Client: How does a nanobody grip a surface that mixes hydrophobic helical side chains, cysteine-containing loops and scattered charges? It has to cover the nonpolar parts without crowding them or leaving a buried charge unpaired.

The target is a 4Fe-4S binding protein from Myxococcia, possibly just one domain of it: MKVLTPHPEKCQGAFACVHACAKVLNKKDDLAHSAIRPRKTHQGFAFTVCNQCGECIAVCPTGALRRNKAGTVLIQRDLCVGCLMCIGFCPHKAMFRVPGTATPFKCTSCGNCVKACPHGALSLEAQDHANLPV

The starting nanobody is: QVQLQESGGGVVGPGGSLRLACAFSGRTFSHYDMAWFRQTPGEERDFVAAIFVKGGSTSYGDFVEGRFTITRDNAKNTVNLQMNFLKPEDTADYYCAAPDATLRHRGSGYWGQGTQVTVSS

Here is the predicted structure of the unmutated complex.
């Protein structure tokens, strides 16, 4: 599977990744609608980003969270009941809710943030998922 | 079977405090991540707070804004939610939850029956 991988040492704070992600996932342009969340620190930048670990699959009562053929964890919205267990129990704090709703969203490994970053601070890297929740 | 029982709900004025408790039984408490959720009738459920076994880390919903603190007591098999500076918007049924630690797929988790918190002016 392809996992979005940040390289914080290359980030210079353009945050084009936020705008690209928010536009693709939620037709917005702000941090609250982005699944990738850079922040400035004293030492540079840090990122909150999903690694496709699948812990959200394990807590979903309806089976709305499942892997596609590439191994990416996706949300089937017509099965989602809005319980938000996937947000509460995400160990990376990288499952988010669309503001004003009970609709969860997460990184889909689409790569639009990689294309948008002018400094190469993001990449999609292949990872094995054989021992992860399916 | 895991069973969860909430307590500590009640009626309080704006700016007041309440401490919710969730009693855990049926399995080894120290192996379970624990969370609080809330729901007002006719509205969406909200994530309030979580406490994880790994590293003892915590997570809070954005609306919490530093007002609530989740803690666990492994000796008493309880998870607690200290709620300070309560607002009318905090009025809801509060639910304790735990994921099913034995399942890596098709998880359903465990829920308590809830405790009502009412913040009235």
């Amino acid at each position: 599977m392809k996992v979005l991988t940040p390289h914080p040492e290359k980030c210079q704070g353009a945050f084009a990744c936020v705008h690209a992600c928010a536009k693709v996932l939620n037709k917005k342009d702000d941090l609250a609608h982005s699944a990738i969340r850079p922040r400035k620190t004293h030492q540079g930048f840090a990122f909150t980003v999903c690694n496709q670990c699948g812990e959200c699959i394990a807590v979903c009562p309806t089976g709305a969270l499942r892997r596609n053929k590439a191994g990416t964890v996706l949300i089937q919205r017509d099965l989602c009941v809005g319980c938000l267990m996937c947000i509460g129990f995400c160990p990376h704090k990288a499952m988010f809710r669309v503001p004003g709703t009970a609709t969860p969203f997460k990184c889909t490994s689409c790569g639009n943030c990689v294309k948008a970053c002018p400094h190469g601070a993001l990449s999609l890297e292949a990872q094995d998922h054989a021992n992860l929740p399916v | 079977q895991v069973q969860l029982q909430e307590s500590g709900g009640g009626v309080v004025g704006p700016g007041g405090s309440l401490r919710l408790a969730c009693a855990f039984s049926g399995r080894t408490f120290s192996h379970y991540d624990m969370a609080w959720f809330r729901q007002t009738p006719g509205e969406e459920r909200d994530f309030v707070a979580a406490i994880f076994v790994k590293g003892g880390s915590t997570s809070y919903g954005d609306f919490v804004e530093g007002r609530f603190t989740i803690t666990r007591d492994n000796a008493k098999n309880t998870v607690n939610l200290q709620m300070n500076f309560l607002k009318p918007e905090d009025t809801a049924d509060y639910y304790c939850a735990a994921p099913d630690a034995t399942l890596r797929h098709r998880g359903s988790g465990y829920w308590g029956q809830g405790t009502q918190v009412t913040v009235s002016s």

Consultant: All structures here are computed, and every effect on binding is predicted by scoring those models, not measured. Numbering runs sequentially along each chain, with no antibody scheme.

In the starting model, the nanobody's Asp33, Ala35, Phe37, Phe52 and Pro99 surround target Phe89. Framework Phe37 and Trp111 rest against target Met85, and Asp46 forms a salt bridge with target Arg97. Each design is compared with the parent sequence, meaning the best one so far.

Client: What does A35Y do in CDR1?

Consultant: It is predicted to weaken binding. Ala35 lies against target Phe89, whereas the tyrosine design cannot be placed reliably on the target. A phenol ring may need more room than this spot offers.

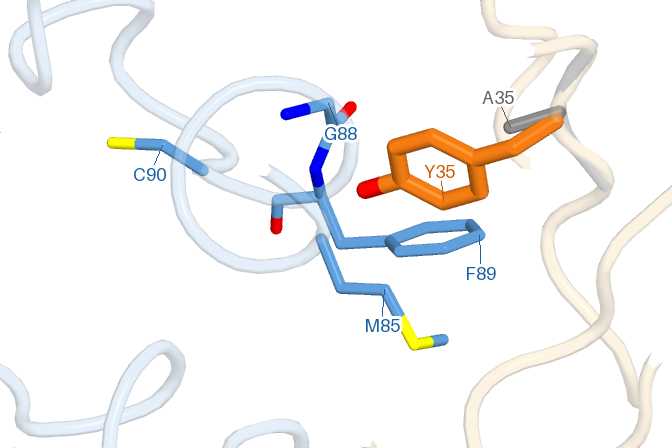
A35Y laid onto the parent's pose near target Met85, Gly88, Phe89 and Cys90, with the old side chain gray, the new one orange and target residues blue. Each close-up shows one of several predicted models, with close polar atoms joined by dashes; the text goes by what most predictions agree on, which may be fewer bonds.

Client: And G109A, in CDR3?

Consultant: The score is essentially unchanged, so the parent stays. Gly109 only grazes target Met85, and alanine meets it more fully. The binder's Gly107 gains a backbone hydrogen bond with target Cys60, while its Arg45 loses contact with target Cys83. These shifts may cancel.

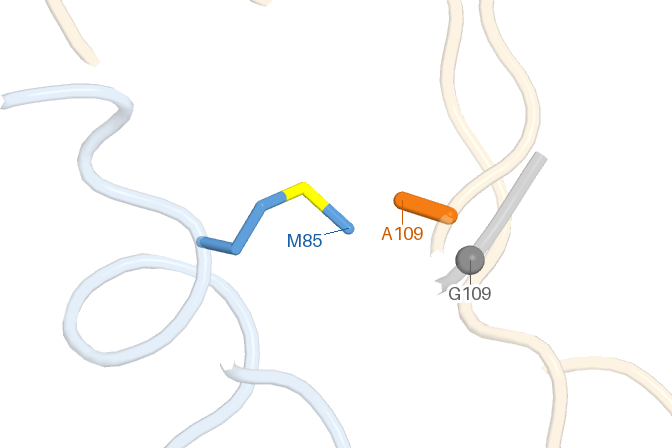
G109A beside target Met85.

Client: What about H105R, in the same loop?

Consultant: This design is far superior by the score and becomes the parent sequence. His105 brushes target Ala58, while the longer, positively charged arginine reaches toward target Ile57, Leu132, Pro133 and Val134. It touches them only lightly, so the contacts do not explain a gain this large.

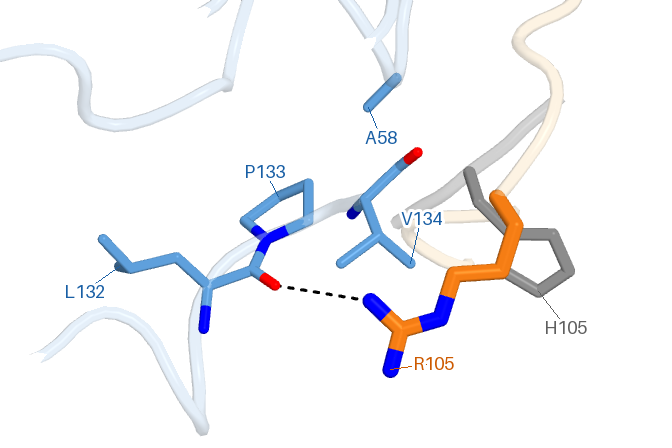
H105R with target Ala58, Leu132, Pro133 and Val134.

Client: How does A35G compare?

Consultant: It is predicted to strengthen binding, and Gly35 is carried forward with Arg105. Without its methyl group, the residue has only slight contact with target Phe89, but the binder's Phe37 and Ala50 gain contact with that ring. Removing the methyl plausibly lets Phe89 settle further into the nanobody's surface.

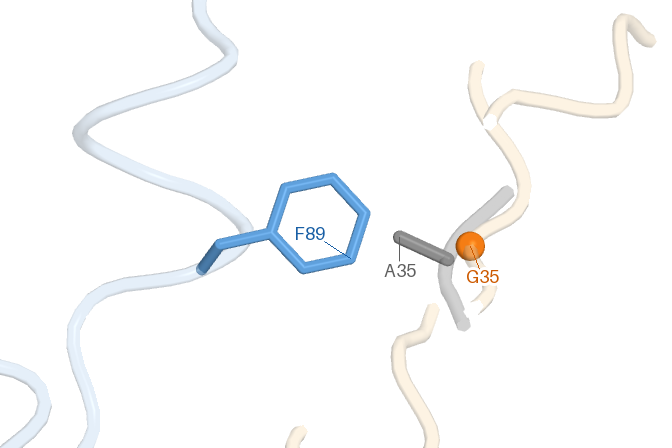
A35G next to target Phe89.

Client: What happens with D33W, also in CDR1?

Consultant: Predicted binding weakens sharply. Asp33 borders target Phe89, and with tryptophan there the model finds no dependable arrangement of the complex. Aromatic rings often pair well, but the indole may be too bulky here, and it also removes a negative charge.

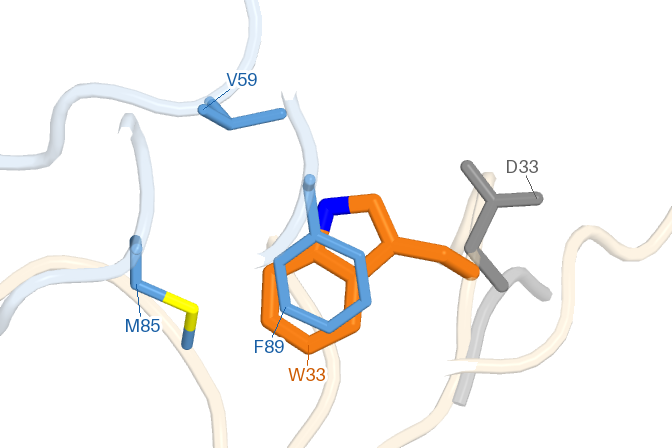
D33W laid onto the parent's pose, with target Val59, Met85 and Phe89.

Client: And F52W, in CDR2?

Consultant: It is level with the parent by the score and is not kept. Phe52 lies against target Phe89 and Pro91. Tryptophan retains both and adds target Cys90, while the binder's Ala97 meets target Met85. Either aromatic ring seems adequate to cover this edge.

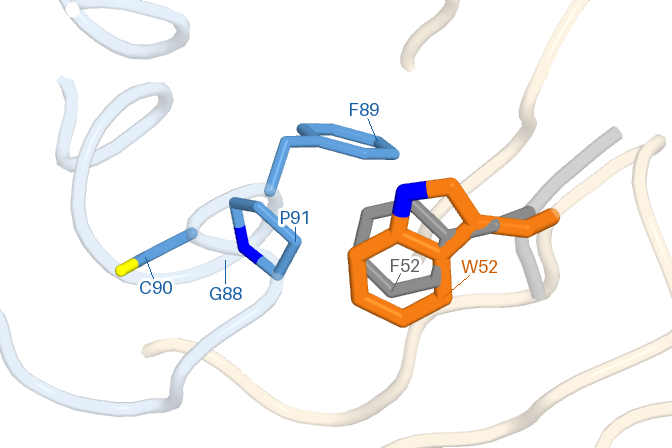
F52W with target Gly88, Phe89, Cys90 and Pro91.

Client: What does G35I give?

Consultant: A design that is far inferior by the score. Gly35 skims target Phe89, but with isoleucine the binding geometry is uncertain. Glycine outperforms alanine, and both tyrosine and isoleucine do badly, which suggests that this position serves by leaving space for the target's ring.

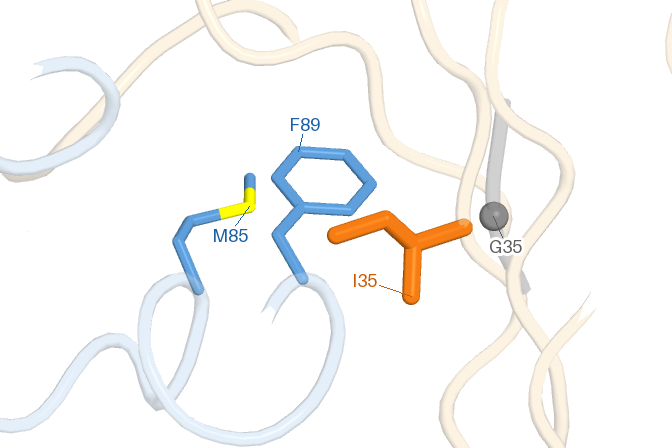
G35I near target Met85 and Phe89.

Client: How does R105H fare on the current parent?

Consultant: Predicted binding hardly changes, and Arg105 stays. In this parent the arginine grazes target Pro61, whereas histidine grazes target Ala58. Reversing the earlier mutation therefore does not undo its large gain. Arginine's advantage may depend on the background, which now includes Gly35, and it remains uncertain.

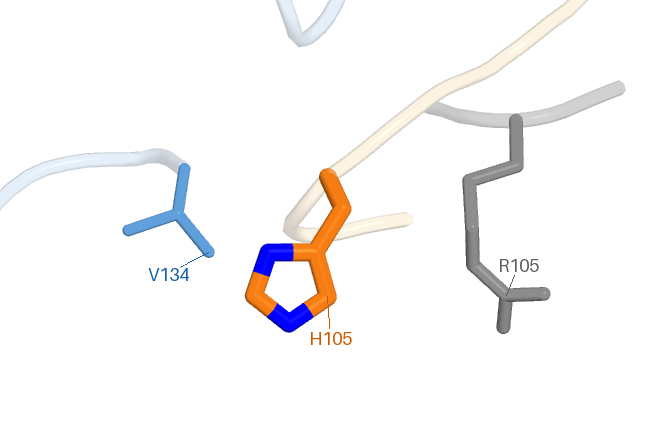
R105H near target Val134, with the old binder laid onto the new pose.

Client: What about D33L?

Consultant: It is predicted to weaken binding greatly. Leucine sits against target Phe89 just as aspartate does, so the contacts offer no explanation. The two are similar in shape, which hints that aspartate's charge or polarity matters even beside a hydrophobic ring.

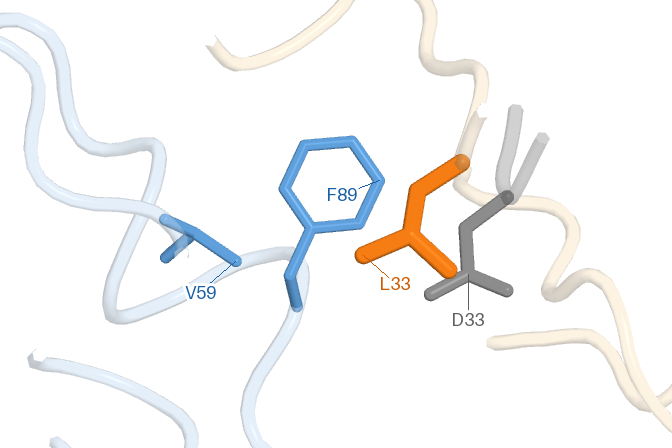
D33L with target Val59 and Phe89.

Client: And D33S?

Consultant: By the score it is inferior, though less so than leucine or tryptophan. Serine keeps the contact with target Phe89, and the binder's Arg45 gains one with target Cys83. A small polar group may partly substitute for the carboxylate. All these replacements lose the charge, but no salt bridge from Asp33 to the target appears to account for its value.

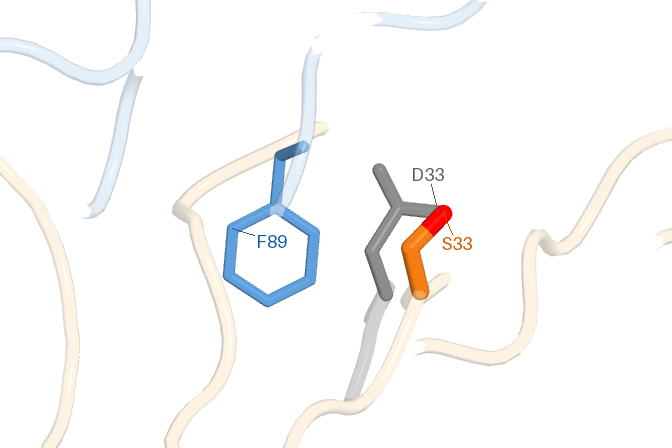
D33S beside target Phe89.

Client: What does G109V do?

Consultant: The mutation is predicted to weaken binding. Gly109 lightly touches target Pro61 and Met85, while valine presses against target Val59 and Met85, and the binder's Phe47 gains target Leu84. However, the binder loses Glu44's contact with target Thr101, Ala50's with target Phe89, and Arg45's backbone hydrogen bond to target Arg97. Since alanine is tolerated, the larger, branched valine may be nudging the nanobody out of position.

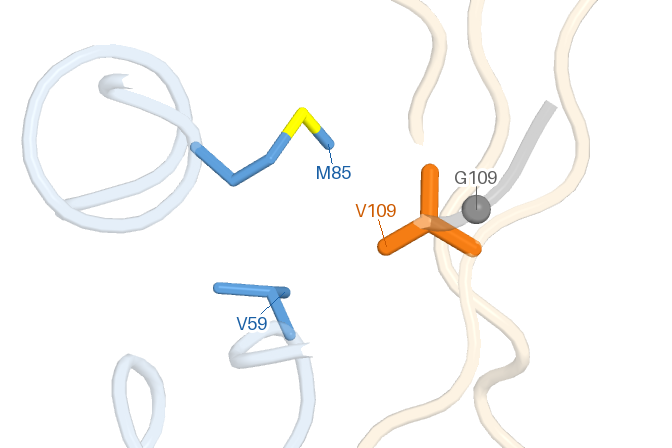
G109V with target Val59 and Met85.

Client: How about P99Y, in CDR3?

Consultant: It is superior by the score, so Tyr99 joins Gly35 and Arg105 in the parent sequence. Pro99 contacts target Val59 and Phe89. Tyrosine keeps both, extends to target Ala58 and Glu55, and hydrogen-bonds to that glutamate. The binder's Phe37, Arg45 and Phe47 also gain target Gly88, Cys83 and Ile87, respectively. A nonpolar ring with a polar tip seems well matched to a hydrophobic patch that ends in an acid.

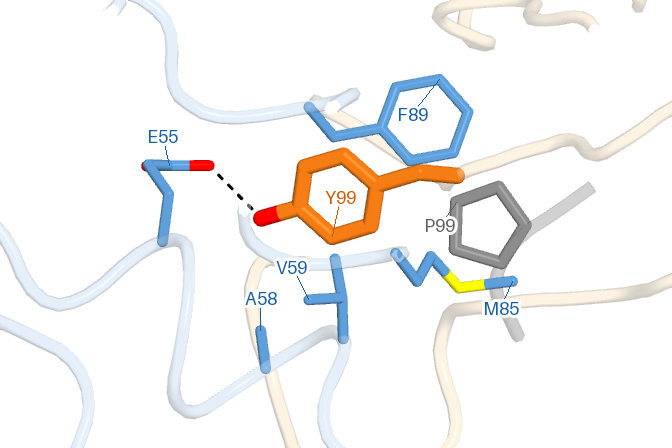
P99Y with target Glu55, Ala58, Val59, Met85 and Phe89.

Client: What is the effect of R105G?

Consultant: A large predicted loss of binding. Arginine and glycine both just brush target Ala58, so the visible changes lie elsewhere. The binder's Tyr99 and Arg104 lose close packing with target Glu55, and its Phe47 loses target Ile87. Because histidine can also serve here, glycine's flexibility may be the problem, loosening the loop that positions its neighbors.

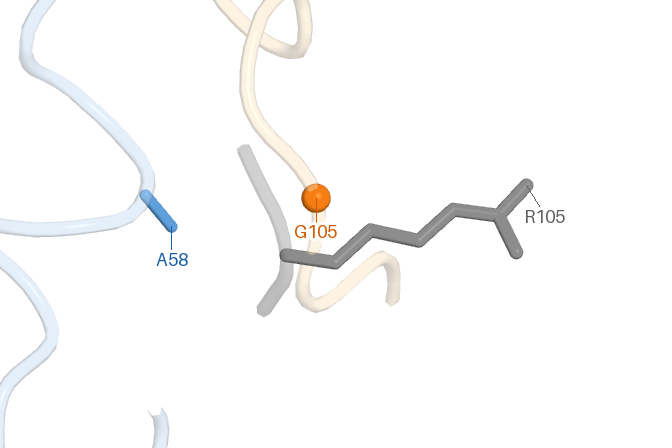
R105G near target Ala58.

Client: And G107E, further along CDR3?

Consultant: That design is inferior by the score. Both residues make only glancing contact with target Ala58, which leaves the drop unexplained. The loop may need a backbone shape that favors glycine, or the added negative charge may be unwelcome.

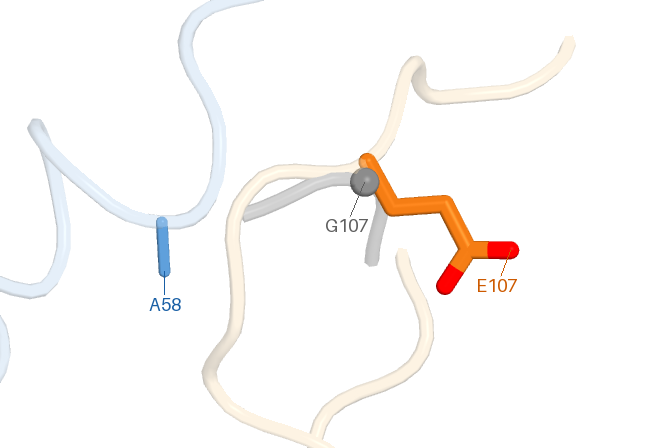
G107E near target Ala58.

Client: What about Y99R?

Consultant: It roughly ties with the parent by the score, and Tyr99 is retained. Arginine keeps target Val59 and Phe89, gives up Ala58, and replaces the hydrogen bond to Glu55 with a salt bridge. The binder's Arg104 meanwhile loses its own bridge to Glu55 and its contact with target Pro133, but hydrogen-bonds to the backbone of target Asn131. Binder Ser108 bonds to the backbone of target Ala58, and binder Arg106 meets target Gly63. The glutamate appears to swap one arginine partner for another, with no net benefit.

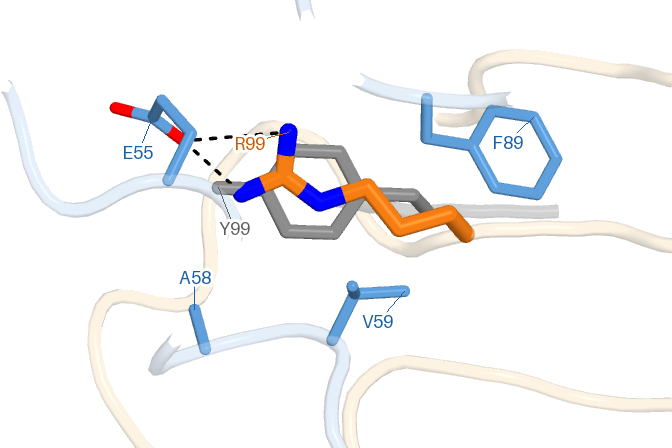
Y99R with target Glu55, Ala58, Val59 and Phe89.

Client: How does S108A turn out?

Consultant: Binding is predicted to weaken. Serine and alanine are both at the fringe of target Ala58, but the binder's Arg104 loses packing against target Glu55, and its Arg106 loses target Ile57. The serine hydroxyl may help hold CDR3 in shape.

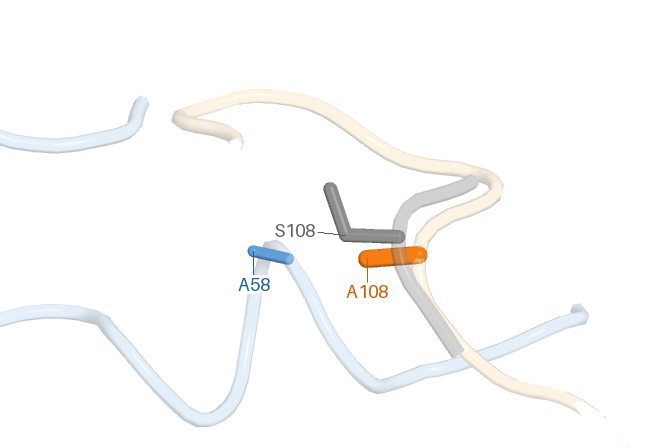
S108A beside target Ala58.

Client: And R104N?

Consultant: The score puts it below the parent. Arg104 lies along target Glu55 and Pro133 and forms a salt bridge with the glutamate. The shorter, neutral asparagine keeps only Pro133. The binder's Arg106 also loses target Ile57 and its hydrogen bond to the backbone of target Leu65, and its Phe47 loses target Ile87. The salt bridge probably helps anchor the loop.

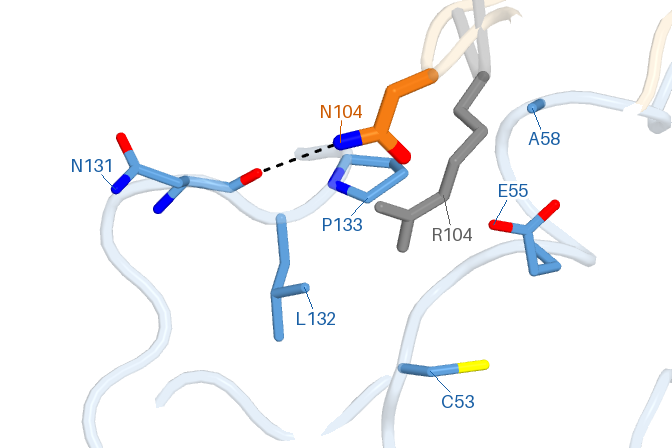
R104N with target Cys53, Glu55, Ala58, Asn131, Leu132 and Pro133.

Client: Which design comes out best overall?

Consultant: The one carrying A35G+P99Y+H105R. It is far superior to the start by the score, and its interface is modelled with confidence, although actual binding is unknown.

Its sequence is: QVQLQESGGGVVGPGGSLRLACAFSGRTFSHYDMGWFRQTPGEERDFVAAIFVKGGSTSYGDFVEGRFTITRDNAKNTVNLQMNFLKPEDTADYYCAAYDATLRRRGSGYWGQGTQVTVSS

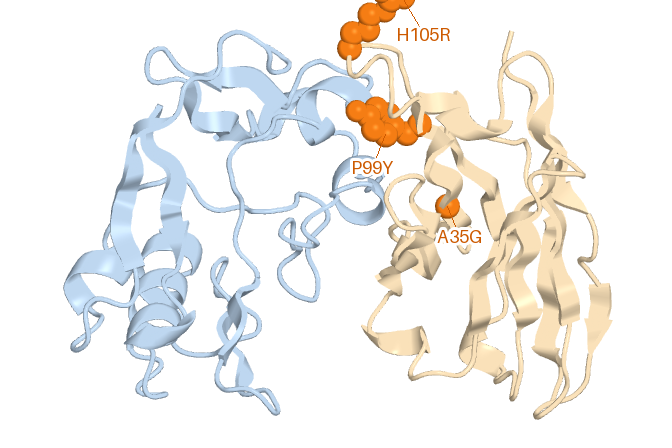
The whole final complex, with the target pale blue, the binder pale orange and the side chains that differ from the start as orange spheres.

Client: So what does this target want from a binder?

Consultant: The predictions favor a roomy pocket for target Phe89, with glycine at binder position 35, aspartate at 33 and an aromatic ring at 52. Around it, framework Phe37, Phe47 and Trp111 cover the target's stretch from Cys83 to Gly88. At the margins, binder Asp46 pairs with target Arg97 and Thr58 makes a backbone hydrogen bond with target Lys93, although no mutation tests these framework or marginal contacts.

In CDR3, they favor a side chain at 99 that spans target Val59 and Phe89 and offers a polar tip to Glu55, as tyrosine or arginine does. Arg104 supplies a salt bridge to that glutamate, and Arg106 hydrogen-bonds to the target's backbone at Leu65 and Val134. Position 105 does well with arginine, and possibly histidine. Gly107 and Ser108 are best kept, and 109 should stay as small as glycine or alanine.

The predictions disfavor bulk at 35, hydrophobic replacements or even serine at 33, a shorter, neutral residue at 104, glycine at 105, glutamate at 107, alanine at 108 and valine at 109. Extra contact alone is a poor guide here, since leaving room and preserving the loop's shape appear to matter as well.